Side-chain swaps in a minibinder against a scallop calmodulin-like protein

The surface covered by the binder was mostly helical, with methionines, leucines and phenylalanines set among polar and charged side chains. It belonged to calmodulin-like isoform X1 from Argopecten irradians, and the sequence used may represent only part of that protein. Every structure and every change in binding described here was computed from modelled interfaces, and none was measured.

Target sequence: MAQKNEDFSKERQDLYEMFQMFDEDNSGEISSDEFLIVMRAMNMNPTKKEIESMMPKGKTVLNFDEFCELVTKRKETVDESENLIQAFKTFDKDGNGYLSRDELYELLGPDTDEAMKVFDQDGDGQIDYKEFVAILNG

Starting binder, 91 residues: SPSPTLQIILFIFQILYKILIKKAKKLSKKIKKEAFKVFAELQGEYASKGNPYDSLKEAIRLFLAYVSSLESSSEEEIERYKEKLRRLRRR

Predicted starting complex, target first:
Amino acid sequence: MAQKNEDFSKERQDLYEMFQMFDEDNSGEISSDEFLIVMRAMNMNPTKKEIESMMPKGKTVLNFDEFCELVTKRKETVDESENLIQAFKTFDKDGNGYLSRDELYELLGPDTDEAMKVFDQDGDGQIDYKEFVAILNG
Amino acid sequence: SPSPTLQIILFIFQILYKILIKKAKKLSKKIKKEAFKVFAELQGEYASKGNPYDSLKEAIRLFLAYVSSLESSSEEEIERYKEKLRRLRRR
């Protein structure tokens, strides 16, 4: 209970930082165009059509509370874990449930070692999908 | 549901996002905002278009070089990385 309340407060503080970065005139509101940019900056990847559908009826701007509600609702309606597991399986050509350093190096180049520090929790030089999903959800 | 190719692109951008978050902790508010704007532009370009694999690899490496440059490089070098990223966009 106390831990969950602290996590909610931290998540809301992170959202406020992102909202405030893109609320350039400090009006307390962002447009649908700014909302699209903010969601891309948070790596949520909506389409323009999705943004238009998410906007409340008759509104062209969002305040912070509305922004938070829409972000939370999208996280609840999009199964990010399943999407990421399917992406992992597509990337894991051998189907062995692990992503090797060499496969990451093809994409990240010299920064592969930094990525491995984030994702390779047991230090075996490979990332299994459970570690990957746990890190992304943490 | 996203296509298999789009899923791979989103996976890659999740990795880039986590790296950006880690590096952004030390950045000023102004530089942090610029870095997240560059990320948003790149994510929109590749997630919306399904860009070719080779172009994506170069974009990833330029973005990581850009992010690495933010603490210690001149404004001129930082601007060069941003311009190289912009030139990778479809013309």

A script made several swaps per round in the best binder so far, called the parent. Residues belong to the binder unless identified as the target's.

Round 1 combined Gln7→Val, Tyr17→Ile and Leu64→His, and the predicted effect on binding was a large reduction. In the parent, Gln7 lay against the target's Gln86 and Ala87, Tyr17 against its Met42 and Asn43, and Leu64 against its Leu108 and Asp111. The variant could not be placed reliably. Two β-branched residues may have suited the first helix poorly, but no single swap could be blamed.

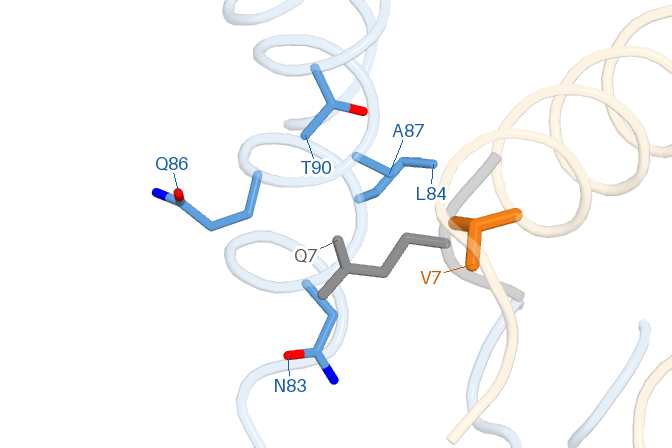
Gln7→Val near the target's Gln86, Ala87 and Thr90, with the old side chain gray, the new one orange and target residues blue. Dashes in these pictures mark polar contacts in a single prediction; some don't hold up in repeat predictions, and the text doesn't count them.

In round 2, Lys37→Glu, Gln43→Ala and Ser48→Phe seemed, in the model, to hurt binding. Glu37 still met the target's Phe22, and Phe48 spread over its Arg40, Asn45, Pro46 and Thr47, but Ala43 only grazed its Asn45. Shortening residue 43 or reversing the charge at 37 may have outweighed the added packing.

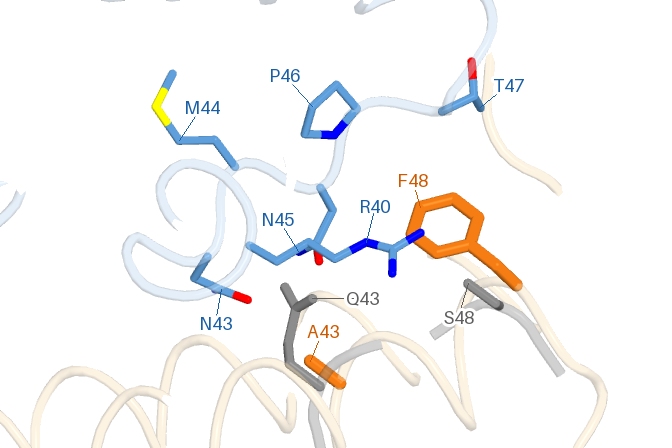
Gln43→Ala and Ser48→Phe beside the target's Arg40, Asn45, Pro46 and Thr47.

For round 3, with Phe11→Ala, Phe36→Met and Gln43→Tyr, the computed verdict was a large loss. Phe11 had sat among the target's Ala87, Phe91, Leu99 and Phe132, and Phe36, on the second helix, among its Met18, Met21 and Ala41. No dependable complex emerged, plausibly because both hydrophobic patches lost their ring at once.

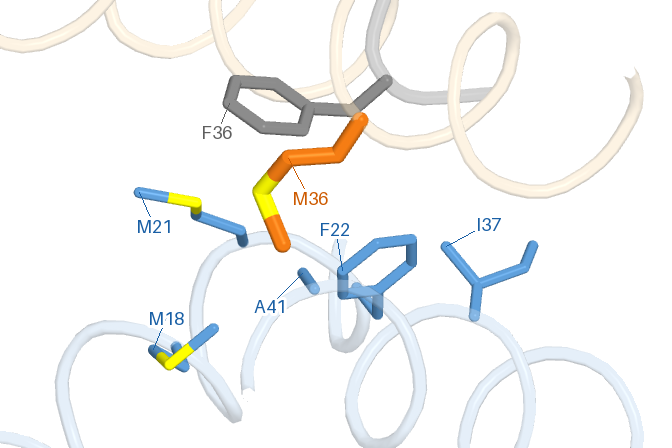
Phe36→Met with the target's Met18, Met21, Phe22 and Ala41.

The predicted effect of Leu6→Met, Lys18→Ala and Arg61→Thr in round 4 was neutral. Met6 had no lasting contact, Ala18 kept the target's Leu136 and added its Phe119, and Thr61 hydrogen-bonded to its Asp111. Contacts lost at Gln7, Ile8 and Leu10 may have offset these gains, and the parent was retained.

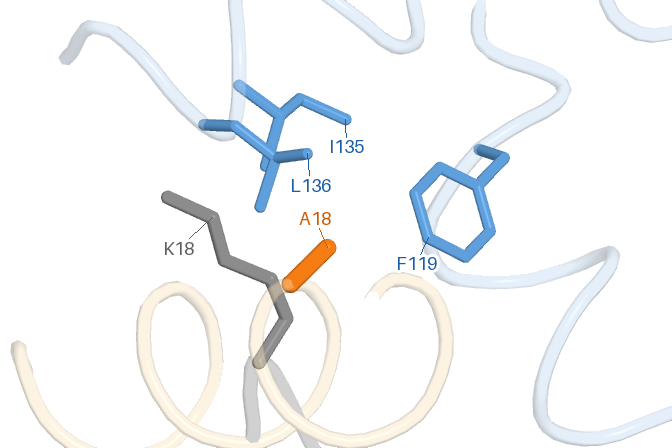
Lys18→Ala beside the target's Phe119, Ile135 and Leu136.

Round 5 brought Leu10→Gln, Tyr17→Arg and Ala47→Ile, which appeared to hurt modelled binding badly. Leu10 had rested on the target's Asn45, which Ala47 only brushed, and the variant's placement was uncertain. As in round 1, Tyr17 had been replaced, suggesting that its flat ring suited the target's Met42 and Asn43.

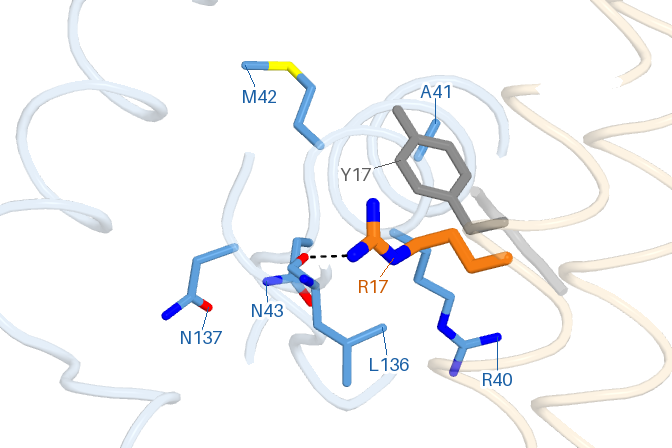
Tyr17→Arg near the target's Met42, Asn43 and Leu136.

Phe13→Leu, Gly44→Ala, Lys57→Arg and Leu64→Tyr, in round 6, were predicted to bring a large loss. Phe13 and Gly44 had hardly met the target, while Lys57 formed a salt bridge with its Glu106. With no reliable arrangement to inspect, crowding by tyrosine near the target's Leu108 and Asp111 was only one possible cause.

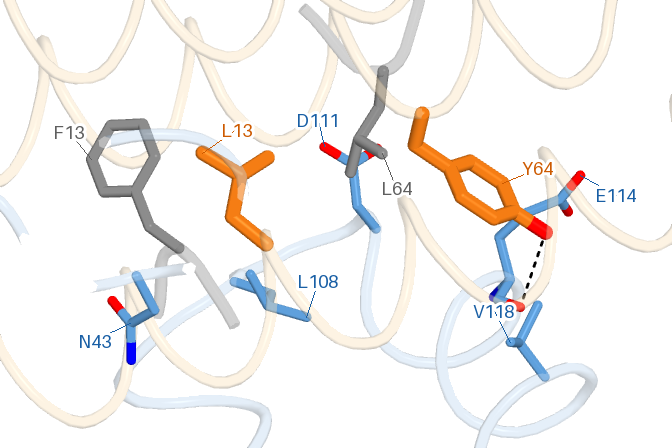
Leu64→Tyr and Phe13→Leu with the target's Asn43, Leu108 and Asp111.

In round 7, the computed effect of Phe36→Ile, Gln43→Tyr and Leu64→Lys was a sharp reduction. The model again settled on no convincing complex. Isoleucine may have covered the target's Met18 and Met21 less well than phenylalanine, although all three positions had already been altered in unsuccessful sets.

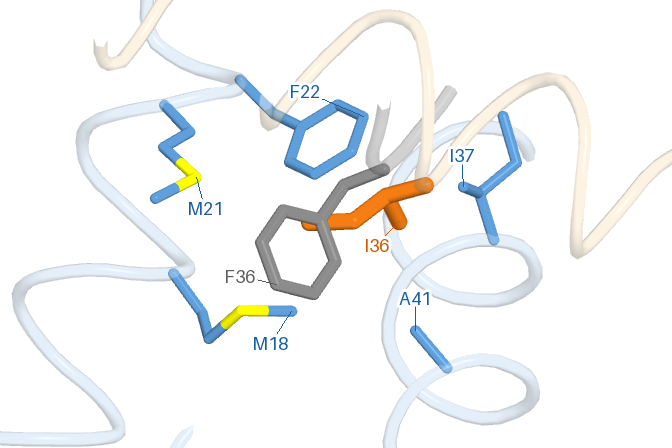
Phe36→Ile among the target's Met18, Met21, Phe22 and Ala41.

Round 8 introduced Gln7→Leu, Phe13→Leu and Lys23→Arg, which seemed to help predicted binding. Leu7 packed against the target's Asn83 and Ala87, and Leu13 stayed peripheral. Where Lys23 had merely touched the target's Glu114, Arg23 formed a salt bridge with it. A helix-friendly hydrophobic residue and a new charge pair could both have contributed, and this variant became the parent.

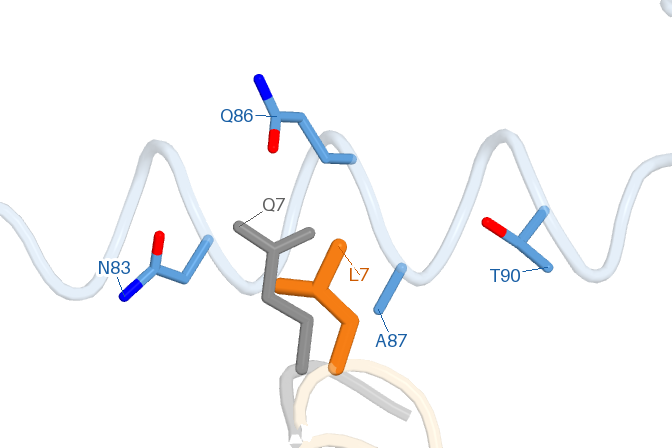
Gln7→Leu beside the target's Asn83, Gln86, Ala87 and Thr90.

The prediction for Ile19→Val, Lys32→Arg and Ala40→Gln in round 9 was a large loss. Ile19 had touched the target's Ala115, Lys32 its Met21, and Ala40 its Arg40 and Ala41. The variant had no trustworthy placement, perhaps because glutamine needed more room than the close approach at residue 40 allowed.

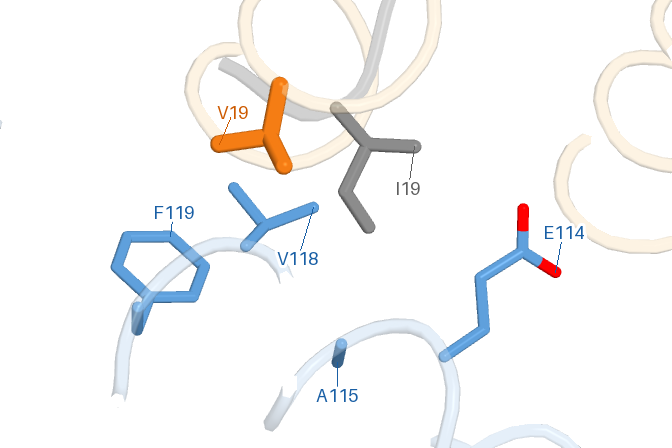
Ile19→Val, laid onto the parent's pose, near the target's Glu114, Ala115 and Val118.

The modelled effect of round 10, comprising Lys22→Arg, Leu27→Met and Gln43→Asn, was an improvement. Arg22 settled onto the target's Val118, which lysine had only skimmed, and Met27 stayed clear of the interface. Asn43 kept glutamine's hydrogen bond to the target's Asn45 and added bonds to the target's own Asn43 and its Arg40 backbone. The shorter amide apparently fitted this polar stretch well. All three swaps were carried forward.

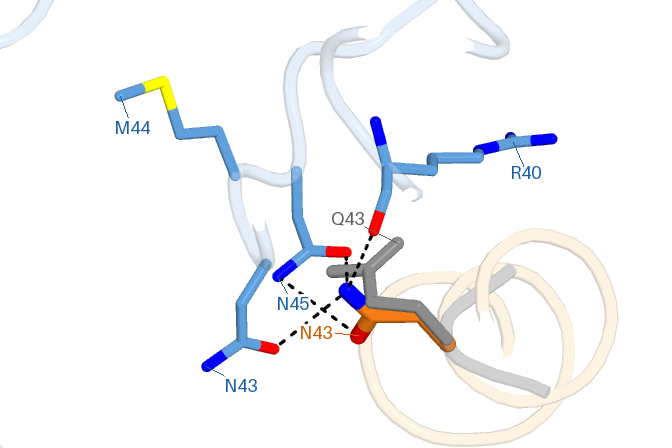
Gln43→Asn with the target's Arg40, Asn43 and Asn45.

In round 11, Leu10→Glu, Phe11→Tyr and Ile19→Tyr looked very damaging to predicted binding. Phe11 had been enclosed by the target's Ala87, Phe88, Phe91, Leu99, Leu107 and Phe132, where a hydroxyl would probably lack a partner. The new charge at 10 and bulk at 19 were also suspects, since the variant's position remained unresolved.

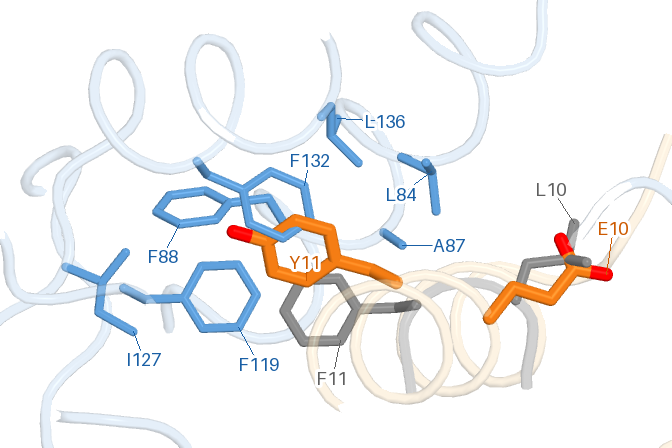
Phe11→Tyr and Leu10→Glu, laid onto the parent's pose, near the target's Leu84, Phe88 and Phe132.

For Pro2→Leu, Ile19→Leu and Arg22→Lys in round 12, the computed result was essentially no change. Leu2 gained packing on the target's Asn83, Leu19 kept its Glu114 and Ala115, and Lys22 kept its Val118. The similar side chains at 19 and 22 apparently did much the same work, and the parent stayed.

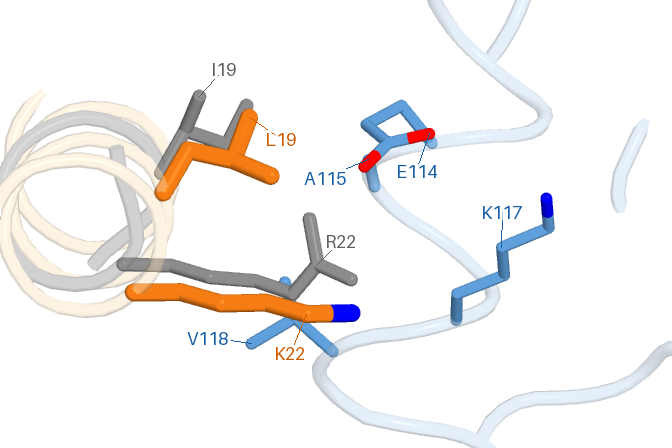
Ile19→Leu and Arg22→Lys beside the target's Glu114, Ala115 and Val118.

Round 13 joined Phe11→Tyr, Lys33→Phe, Ala40→Gly and Lys57→Arg, and the predicted effect was a large reduction. No credible complex was obtained. Besides returning a hydroxyl to the hydrophobic pocket, the set removed the salt bridge from Lys33 to the target's Glu24 and put flexible glycine into the second helix, any of which could have mattered.

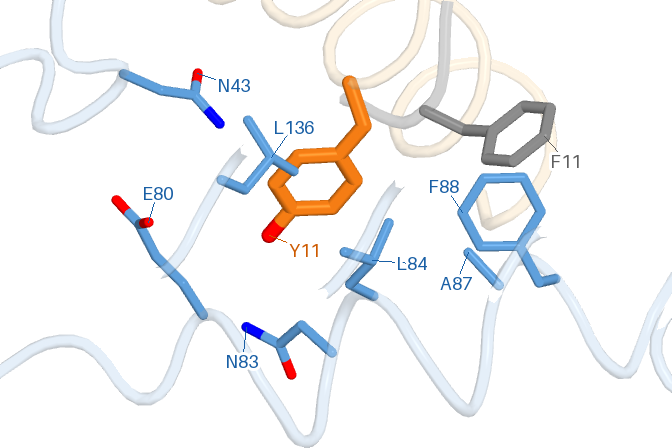
Phe11→Tyr near the target's Leu84, Ala87, Phe88 and Leu136.

Ile8→Val, Ala40→Leu and Ile60→Leu, in round 14, seemed to hurt computed binding severely. Ile8 had lain on the target's Phe91 and Ile60 on its Leu108, and the variant could not be positioned with confidence. Glutamine, glycine and leucine at 40 had now all accompanied large losses, suggesting that alanine offered both small size and helix stability.

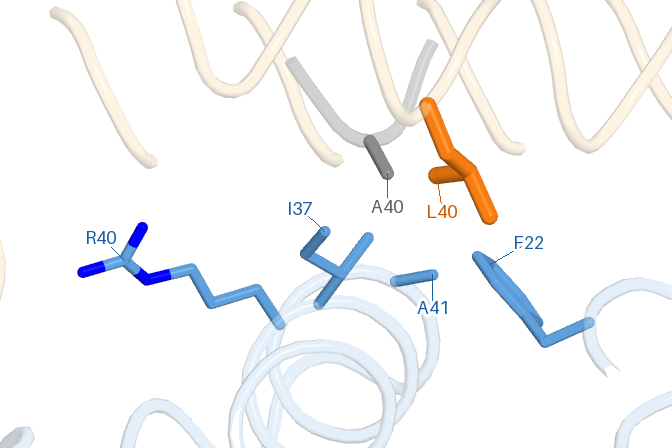
Ala40→Leu facing the target's Phe22, Ile37, Arg40 and Ala41.

The predicted outcome of Ile19→Ala, Phe39→Tyr and Tyr53→Val in round 15 was a large loss. Phe39 had covered the target's Ala41 and Asn43, while Tyr53 scarcely reached its Leu107. The placement was again unreliable. Trimming residues 19 and 53 may have weakened the interface or the binder's own packing.

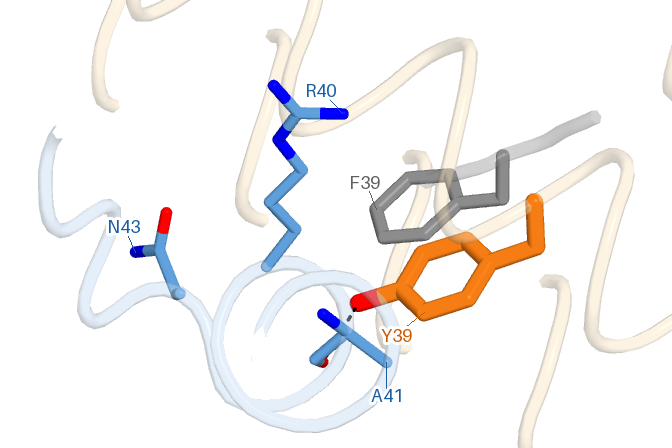
Phe39→Tyr beside the target's Arg40, Ala41 and Asn43.

In round 16, the modelled effect of Ile15→Val, Ile19→Leu and Arg61→Lys was a steep reduction. Val15 touched the target's Phe132 and Leu136 as well as its Phe119, Leu19 moved from its Glu114 and Ala115 to its Val118, and Lys61 met its Asp111. Phe11 lost the target's Leu99. The smaller valine may have let the first helix shift, but the contacts did not explain so large a drop.

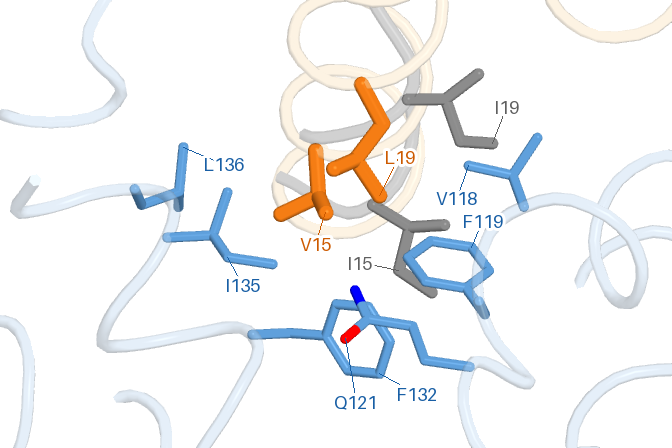
Ile15→Val and Ile19→Leu, with the parent laid onto the new pose, near the target's Val118, Phe119 and Phe132.

Round 17 combined Ile19→Leu, Ile60→Ala and Glu79→Lys, which appeared to help binding in the model. Leu19 held isoleucine's place on the target's Glu114 and Ala115, and Lys79 lay away from the interface. Ala60 gave up the target's Leu108, while Ile15 gained both that residue and the target's Phe132. Since Leu19 had also appeared in neutral and losing sets, room freed at 60 was a plausible explanation. This variant became the parent.

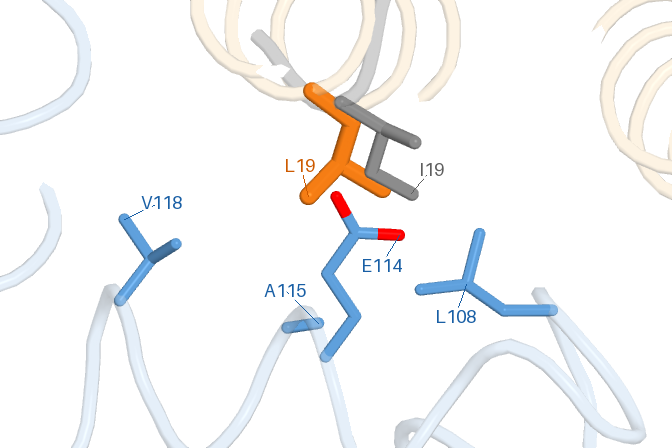
Ile19→Leu with the target's Leu108, Glu114, Ala115 and Val118.

For Ile8→Lys, Lys18→Val, Ala47→Val and Arg61→Lys in round 18, the computed verdict was a gain. Lys8 kept the target's Thr90 and Phe91, presumably through its aliphatic stem, and Val47 stayed on its Asn45. Val18 exchanged hydrogen bonds to the target's C-terminal backbone for packing on its Phe119. Lys61 likewise gave up backbone bonds and lay along the target's Leu107, Leu108 and Gly109. Nonpolar packing may have repaid these losses, and all four swaps were kept.

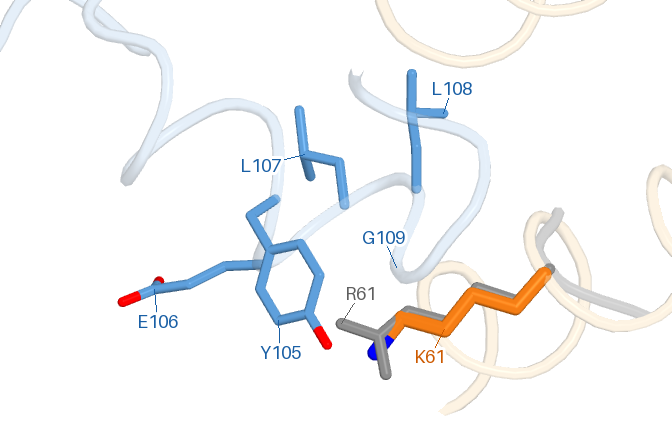
Arg61→Lys along the target's Tyr105 to Gly109.

In round 19, the predicted effect of Ser48→Ala, Lys57→Glu and Glu75→Lys was a reduction. Ala48 lost serine's hydrogen bond to the target's Arg40, and Lys75 made no lasting contact. Glu57 still touched the target's Leu107 but placed a negative charge near its Glu106. The lost bond, repulsion or both could have been responsible.

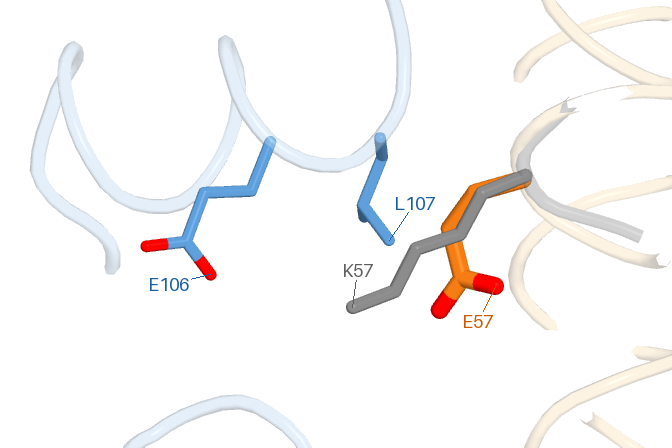
Lys57→Glu beside the target's Glu106 and Leu107.

The best design was therefore that of round 18, carrying the swaps from rounds 8, 10, 17 and 18. It was predicted to bind far better than the starting binder, through a confidently modelled interface.

Final binder: SPSPTLLKILFILQILYVLLIRRAKKMSKKIKKEAFKVFAELNGEYVSKGNPYDSLKEAAKLFLAYVSSLESSSEEEIKRYKEKLRRLRRR

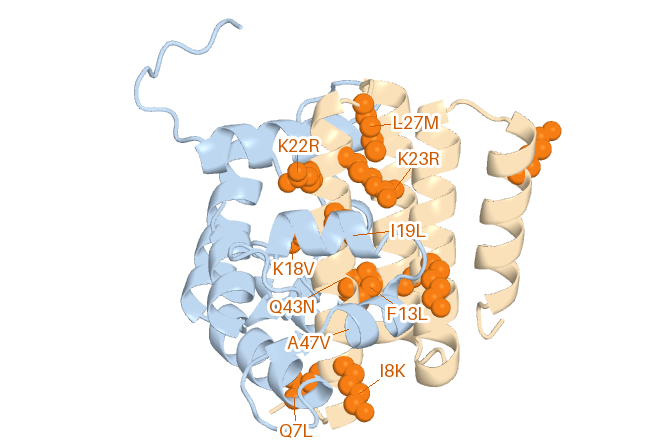
The whole final complex, with the target pale blue, the binder pale orange and side chains that differ from the start as orange spheres.

Although no swap was tested alone, the predictions favored two aromatic anchors: Phe11 in the pocket around the target's Phe88, Phe91 and Phe132, and Phe36 on its Met18 and Met21. They favored aliphatic side chains along the first helix, at 7, 12, 15, 18 and 19, with the rings of Tyr17 and Phe39 beside the target's Asn43. Alanine suited positions 40 and 60, and Leu64 was best left in place.

Around this core, the predictions favored short hydrogen-bonding residues, Asn43 and Ser48, near the target's Arg40 and Asn45. They also favored positive charges facing acidic ones, with Arg23 at the target's Asp111 and Glu114, Lys32 at its Glu17 and Lys33 at its Glu24. The changes to avoid, judged from the sets that lost predicted binding, were replacing either anchor or Tyr17, resizing Ala40, shortening residue 15 or 19, and placing an acid at 57.